The target is a DUF6096 family protein from an uncultured Cellulosilyticum species, or possibly one domain of it. Its site is a largely helical surface with adjoining loops, where nonpolar side chains lie beside charged ones. All structures and outcomes here are computed, and none rests on a binding measurement.

Target sequence: MLYRTLTIGGKDYKLRLTTKHTVELEKKLGGNPVNGLMNMRNGALPSATYVSTCLHACLQPLNKNISMDKVYDLMDQAAEEGKGTLELIDVLSDVFQDCGLIPKDDPNEDAEEEEDGEEGNQEAE

Starting design, an 87-residue minibinder: SSEEEEIYKEMLKALRLKARIRKRLLRVAKRQLKNNNNDEGSDELKYIIKKLEAMIKYYELMRRLLRSKSGDDDGDDEEEEEEEEED

Backbone model:
Amino acid sequence: MLYRTLTIGGKDYKLRLTTKHTVELEKKLGGNPVNGLMNMRNGALPSATYVSTCLHACLQPLNKNISMDKVYDLMDQAAEEGKGTLELIDVLSDVFQDCGLIPKDDPNEDAEEEEDGEEGNQEAE
Amino acid sequence: SSEEEEIYKEMLKALRLKARIRKRLLRVAKRQLKNNNNDEGSDELKYIIKKLEAMIKYYELMRRLLRSKSGDDDGDDEEEEEEEEED
């Protein structure tokens, strides 16, 4: 069973988006959830309403009793631990990829993701 | 100092995530363009793709510059950490 883990306050929350909850999420957002991310093409971040609504939907399948109020509390705790909006969106995009809303990463393109160092010039190793 | 290193690491992490998320959005837009082969919407999708590619290159360039830069923290406190948007 495929899921992503978001750790907040030392507790692991399992994120997965089922077809049922994707449909419910689409109704709440008024459209495909990926559309809310597309505004990032201009440098903006999605709203807290968008992020919390998506996170709430992703928490439903594998966790008990997660209300929207709990999601707000989790987001506040996450921010205190250095997981702000951008980090939450990153995990949500993993979940969207798992359920097919976003295509899988391409290994050739992702190889560039790891070059935080200057691997491009290297030889000595 | 270690506070400066922590800020530097946070900036690099943010740039990496910004690029990664936009690479995923780029794949979404390319998939939509491929599926929309009748192309009345395809000019808009091509524009979206170009913007995402530009943003990705910008973030990757900024990561390289930030890593290669060393020592030049002048005294201009621009509040680069706006973190606290709370209103």

Changes are always to the binder, and each variant is compared with the reference, the best design so far.

The first variant combines L17F, I21V and L25I in helix 1. L17 rests on target L86, E87 and D90, I21 on target M40, I89 and D90, and L25 on target L37 and M38. The predicted verdict is a large loss, with no reliable binding pose. All three replacements are nonpolar, so shape probably matters here, though no single change can be blamed.

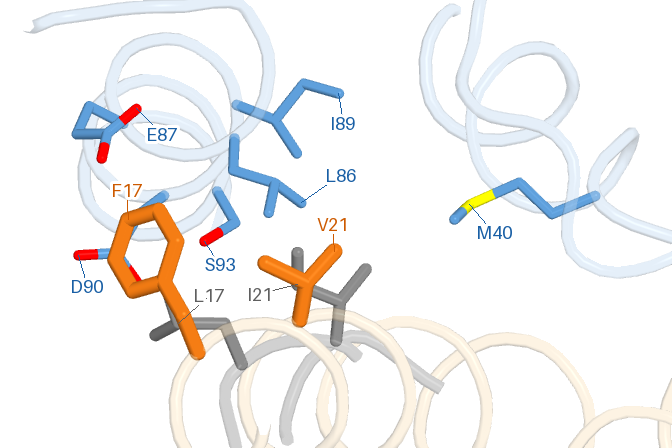
I21V and L17F near target M40, L86 and I89, with old side chains gray, new ones orange and target residues blue. Throughout, dashed lines are the polar contacts of just the one model drawn; the text goes by what most predictions agree on, which may be fewer bonds.

Next come K51Q and E81D. K51, in helix 2, grazes target R41 and N42, while E81 lies in a loop without lasting target contact. This is predicted to be a better binder, and it becomes the reference. Q51 packs against target R41 and hydrogen-bonds to it, while D81 stays unengaged. A neutral amide plausibly suits arginine better than another positive charge does, though the two changes are not separated.

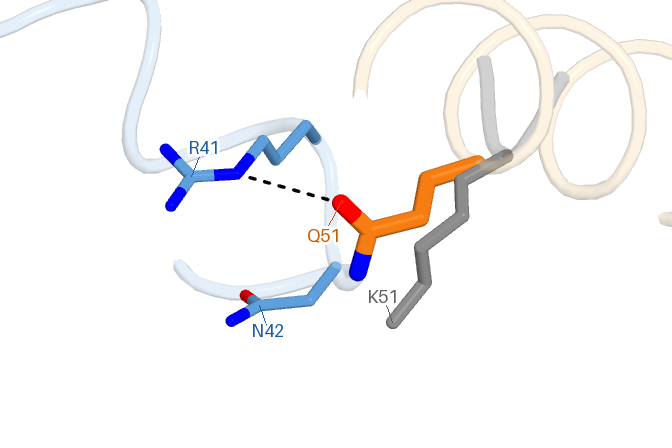
K51Q overlaid beside target R41 and N42.

K46R, K50Y and M55V all fall in helix 2, where only M55, of the three, brushes the target, at R41 and G43. Given these changes, the binder is predicted to bind worse. V55 still skims target R41, and the other two remain out of contact. The contacts explain little, although valine's low helix propensity could contribute.

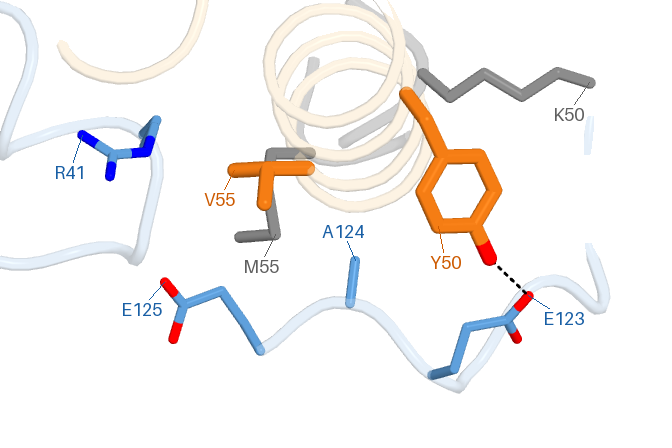
M55V and K50Y overlaid, with target R41, E123, A124 and E125.

R27K is paired with I48M. R27 lies against target P103 and D105 and forms salt bridges with target D105 and D110, while I48 leans on target M38 and R41. The prediction is a loss. K27 keeps target P103 and pairs with target D105 and E109, and M48 keeps both partners. Such similar contacts leave the cause unclear.

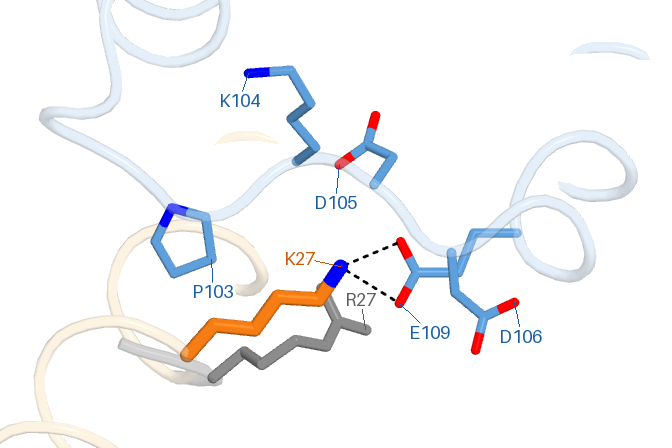
R27K overlaid near target P103, D105 and E109.

Another variant carries K18L, R27L and L52F. K18 touches target L86, R27 has its contacts around target P103 and D105, and L52 meets target R41. It is modelled as a worse binder. L18 keeps its partner, L27 retains packing without salt bridges, and F52 also reaches target M38. Elsewhere, some contacts form, but binder R22 stops packing on target M40. Added nonpolar contact apparently does not guarantee a better fit.

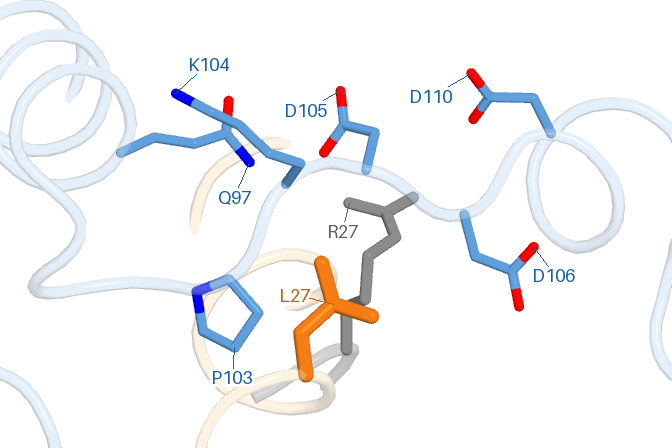
R27L near target P103, D105 and D110.

K30E and L33H alter helix 1 positions with no sustained target contact, and M55V again replaces the methionine grazing target R41 and G43. With these, the binder is expected to bind far worse, and no dependable pose emerges. The old contacts cannot account for this, but histidine and valine may destabilize the helices.

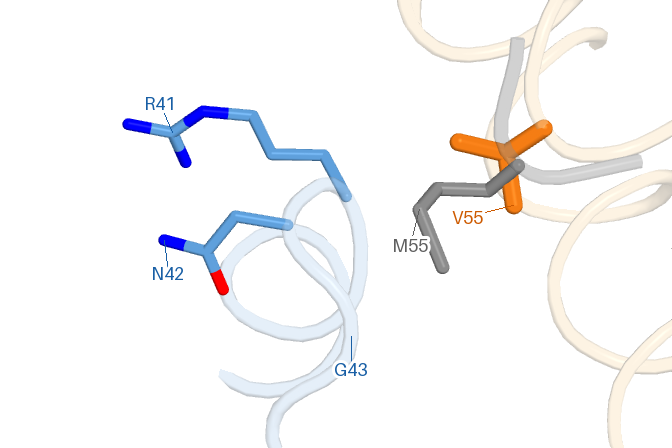
M55V overlaid beside target R41, N42 and G43.

A14H, I21S and R24H come together. A14 just reaches target L86, I21 sits against target M40, I89 and D90, and R24 hydrogen-bonds to target S93 and Q97 and pairs with target D94. The computed verdict is a large loss, without a trustworthy pose. Serine gives up nonpolar bulk and histidine gives up reach and most of the charge, so either could be responsible, as could crowding at position 14.

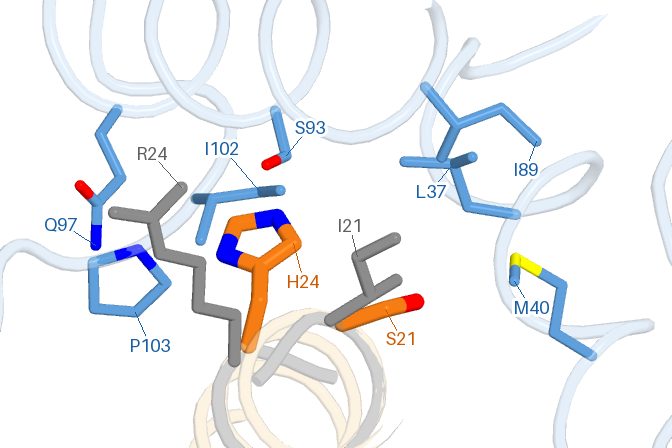
R24H and I21S overlaid near target M40, I89, S93 and Q97.

K18L returns with L25R, replacing the lysine on target L86 and the leucine on target L37 and M38. This is predicted to be a far worse binder, with no settled pose. K18L previously appeared in a variant that kept its pose, so suspicion falls on L25R, which would put a charge against a nonpolar patch.

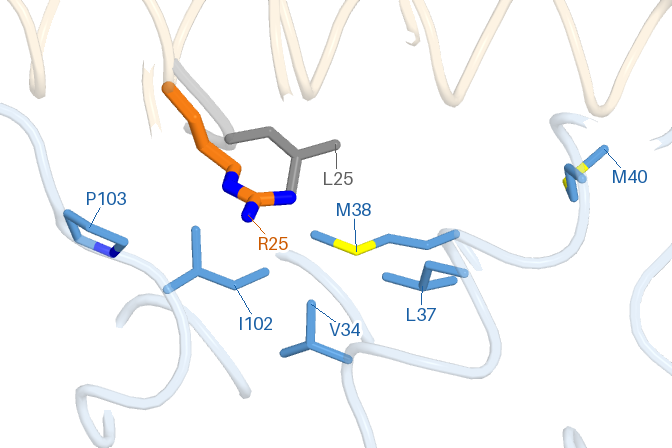
L25R near target V34, L37 and M38.

L25W alone changes that same leucine on target L37 and M38. With tryptophan, the binder is predicted to bind far worse, and its placement becomes uncertain. The large ring presumably does not fit. Together with the isoleucine and arginine variants, this suggests a need for leucine's shape as well as its nonpolar character.

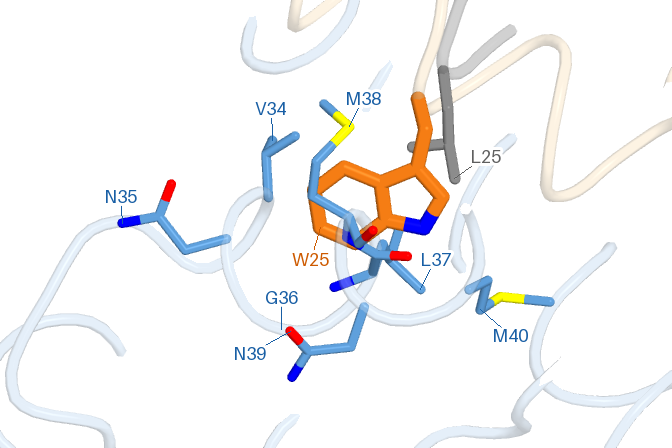
L25W overlaid near target V34, L37, M38 and M40.

I48N replaces the isoleucine resting on target M38 and R41. The predicted result is a loss. N48 packs on target R41 and adds a hydrogen bond to it, but no longer reaches target M38. The bond seemingly does not repay the lost nonpolar surface, and asparagine also favors helices less.

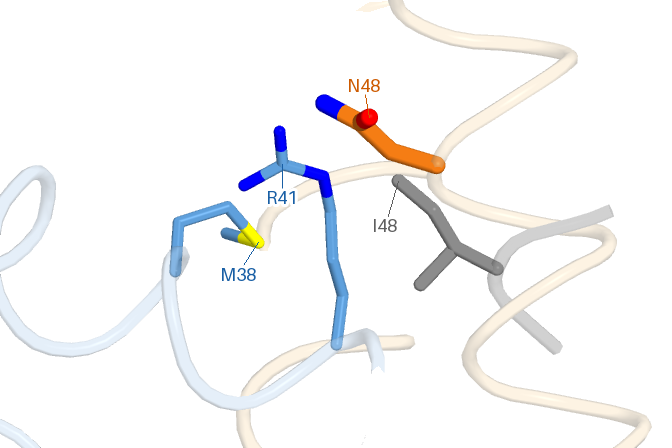
I48N beside target M38 and R41.

K30E, N37T and Y47K change helix 1, the connecting loop and helix 2, all at positions without persistent target contact. This is modelled as a better binder, and all three enter the reference. The new residues make no steady contact either, so any effect through folding or overall charge is conjecture. K30E is evidently tolerated here, making it a less likely cause of the earlier loss.

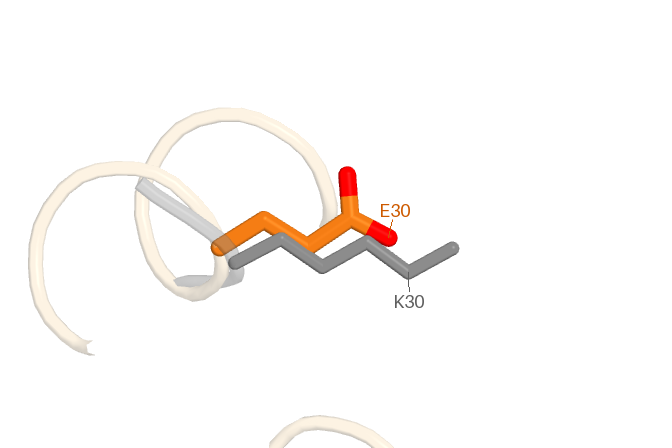
K30E in overlay, with no target residue close enough to draw.

R22Y replaces an arginine that packs on target M40 and hydrogen-bonds to its backbone. Given tyrosine, the binder is expected to bind worse. Y22 preserves both interactions, so the contacts offer no explanation, though a rigid ring may fit less comfortably.

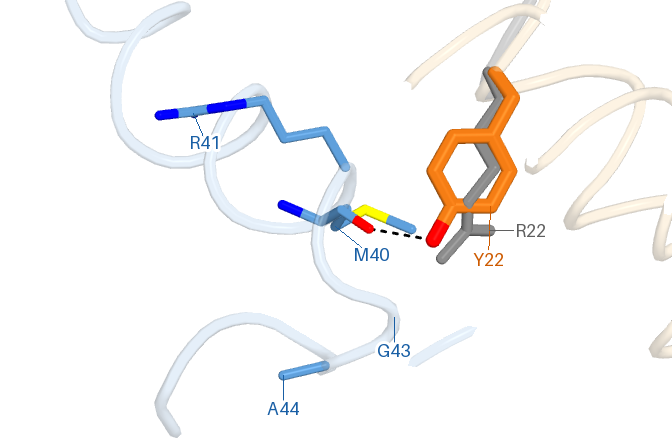
R22Y near target M40, R41 and G43.

R22L changes the same arginine on target M40. The predicted verdict is a gain, and it is carried forward. L22 keeps the packing without the hydrogen bond. Elsewhere, binder M55 settles against target N42, and binder R63 loses a salt bridge to target E113. Since tyrosine keeps the hydrogen bond and fares worse, compact nonpolar packing probably matters more here.

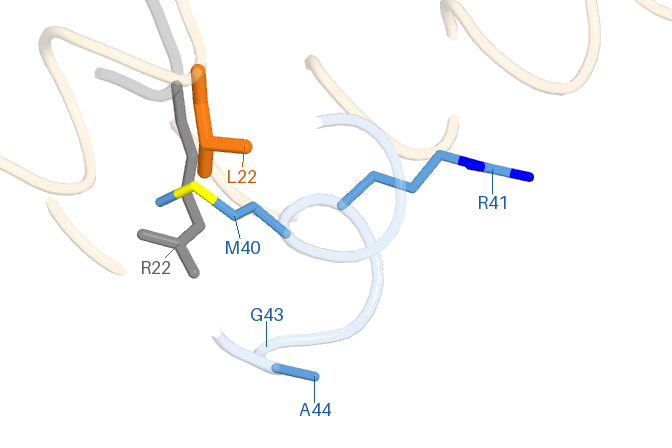
R22L near target M40, R41 and G43.

R24Y, R27W and I48L follow. In this reference, R24 hydrogen-bonds to target S93, pairs with target D94 and D105, and touches target I102. R27 lies along target P103, D105 and D106, and I48 on target R41. This is computed to be a far worse binder, lacking a credible pose. Two bulky rings may crowd this acidic region while removing complementary charge, but none of the changes is isolated.

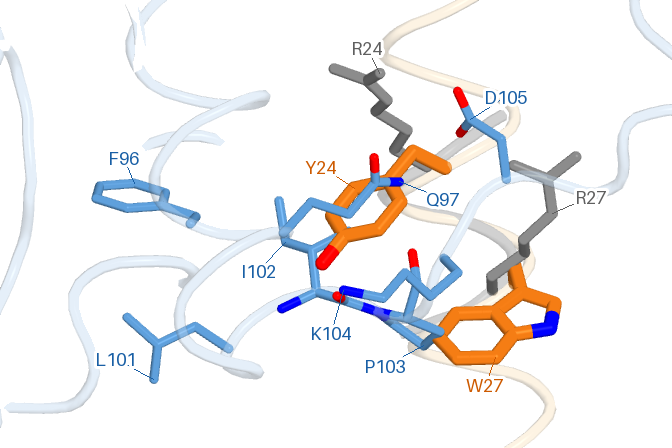
R24Y and R27W overlaid near target Q97, I102, P103 and D105.

R24K, R27L and K50Y alter the same two arginines, around target D94 and P103, plus a lysine with no steady contact. With this set, the binder is predicted to bind better, and the reference takes all three. K24 keeps the hydrogen bond to target S93 and the salt bridge to target D94, and packs on target S93, Q97 and I102. L27 rests on target P103 and D105, while Y50 stays unengaged. Binder R20 gains packing on target D90, and binder R16 loses a salt bridge to target E118. Retaining a flexible positive side chain at 24 may make room for leucine at 27. Credit remains shared, and both R27L and K50Y have also appeared in losing combinations.

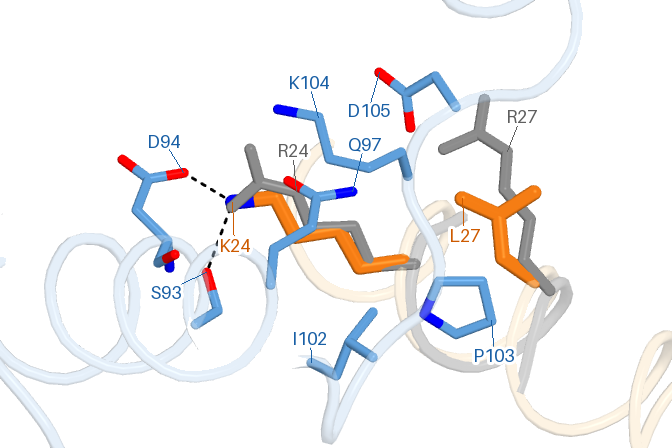
R24K and R27L near target S93, D94, I102 and P103.

I21L is paired with L52Q. I21 contacts target M40, I89 and D90, and L52 contacts target R41. The prediction is a loss. The pose shifts, with L21 losing target D90 while Q52 stays on target R41. Binder L22 moves from target M40 to R41, binder K24 leaves target I102, and binder Q51 loses its hydrogen bond to target R41. Altered branching at 21 could displace the helix, though L52Q may contribute.

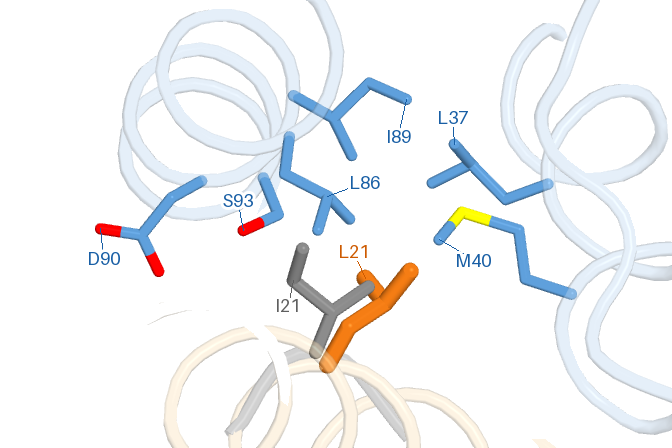
I21L near target M40, I89 and D90.

K13H replaces a lysine that packs against target E87 and forms a salt bridge with it. This is predicted to be a neutral change, and the reference keeps K13. H13 hydrogen-bonds to target E87, suggesting that either polar interaction serves at this edge.

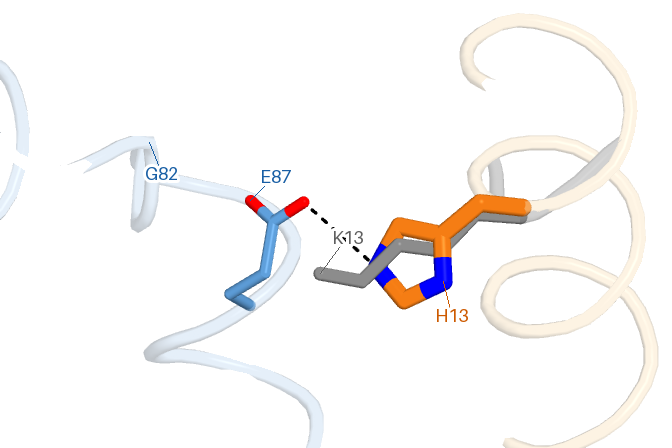
K13H near target G82 and E87.

The best design overall is the reference completed by R24K, R27L and K50Y, which also carries R22L, K30E, N37T, Y47K, K51Q and E81D. It is predicted to bind far better than the start, with a confidently modelled interface.

Final design: SSEEEEIYKEMLKALRLKARILKKLLLVAERQLKNNTNDEGSDELKKIIYQLEAMIKYYELMRRLLRSKSGDDDGDDEEEDEEEEED

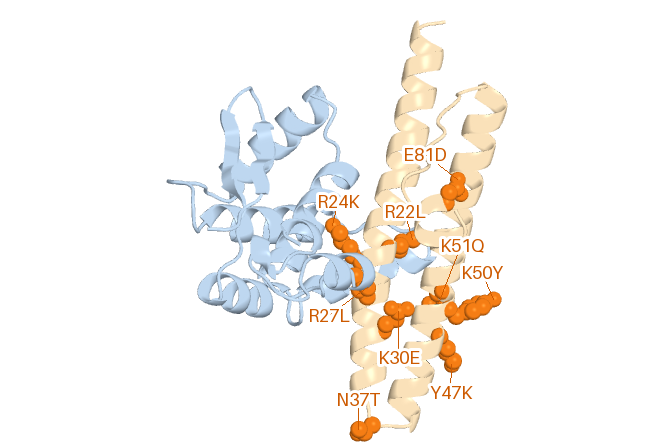
The final complex, with the target pale blue, the binder pale orange and side chains that differ from the start as orange spheres.

The predictions favor a closely fitted nonpolar face on helix 1. Binder L17 covers target L86, I21 and L22 meet target M40, and L25 lies on target L37 and M38. Binder V28, never varied, extends this face to target V34, I102 and P103. Alongside it, the favored design places positive side chains at 20 and 24, facing target D90 and D94, while position 13 accepts lysine or histidine against target E87. On helix 2, it surrounds target R41 with nonpolar I48 and L52 and a neutral hydrogen-bonding Q51.

The clearest single changes to avoid are tryptophan at 25, tyrosine at 22 and asparagine at 48. Evidence from combined changes also argues against charge at 25, replacing I21, rings at 24 and valine at 55. In these models, a well-fitting side chain tends to count for more than an extra hydrogen bond or added bulk.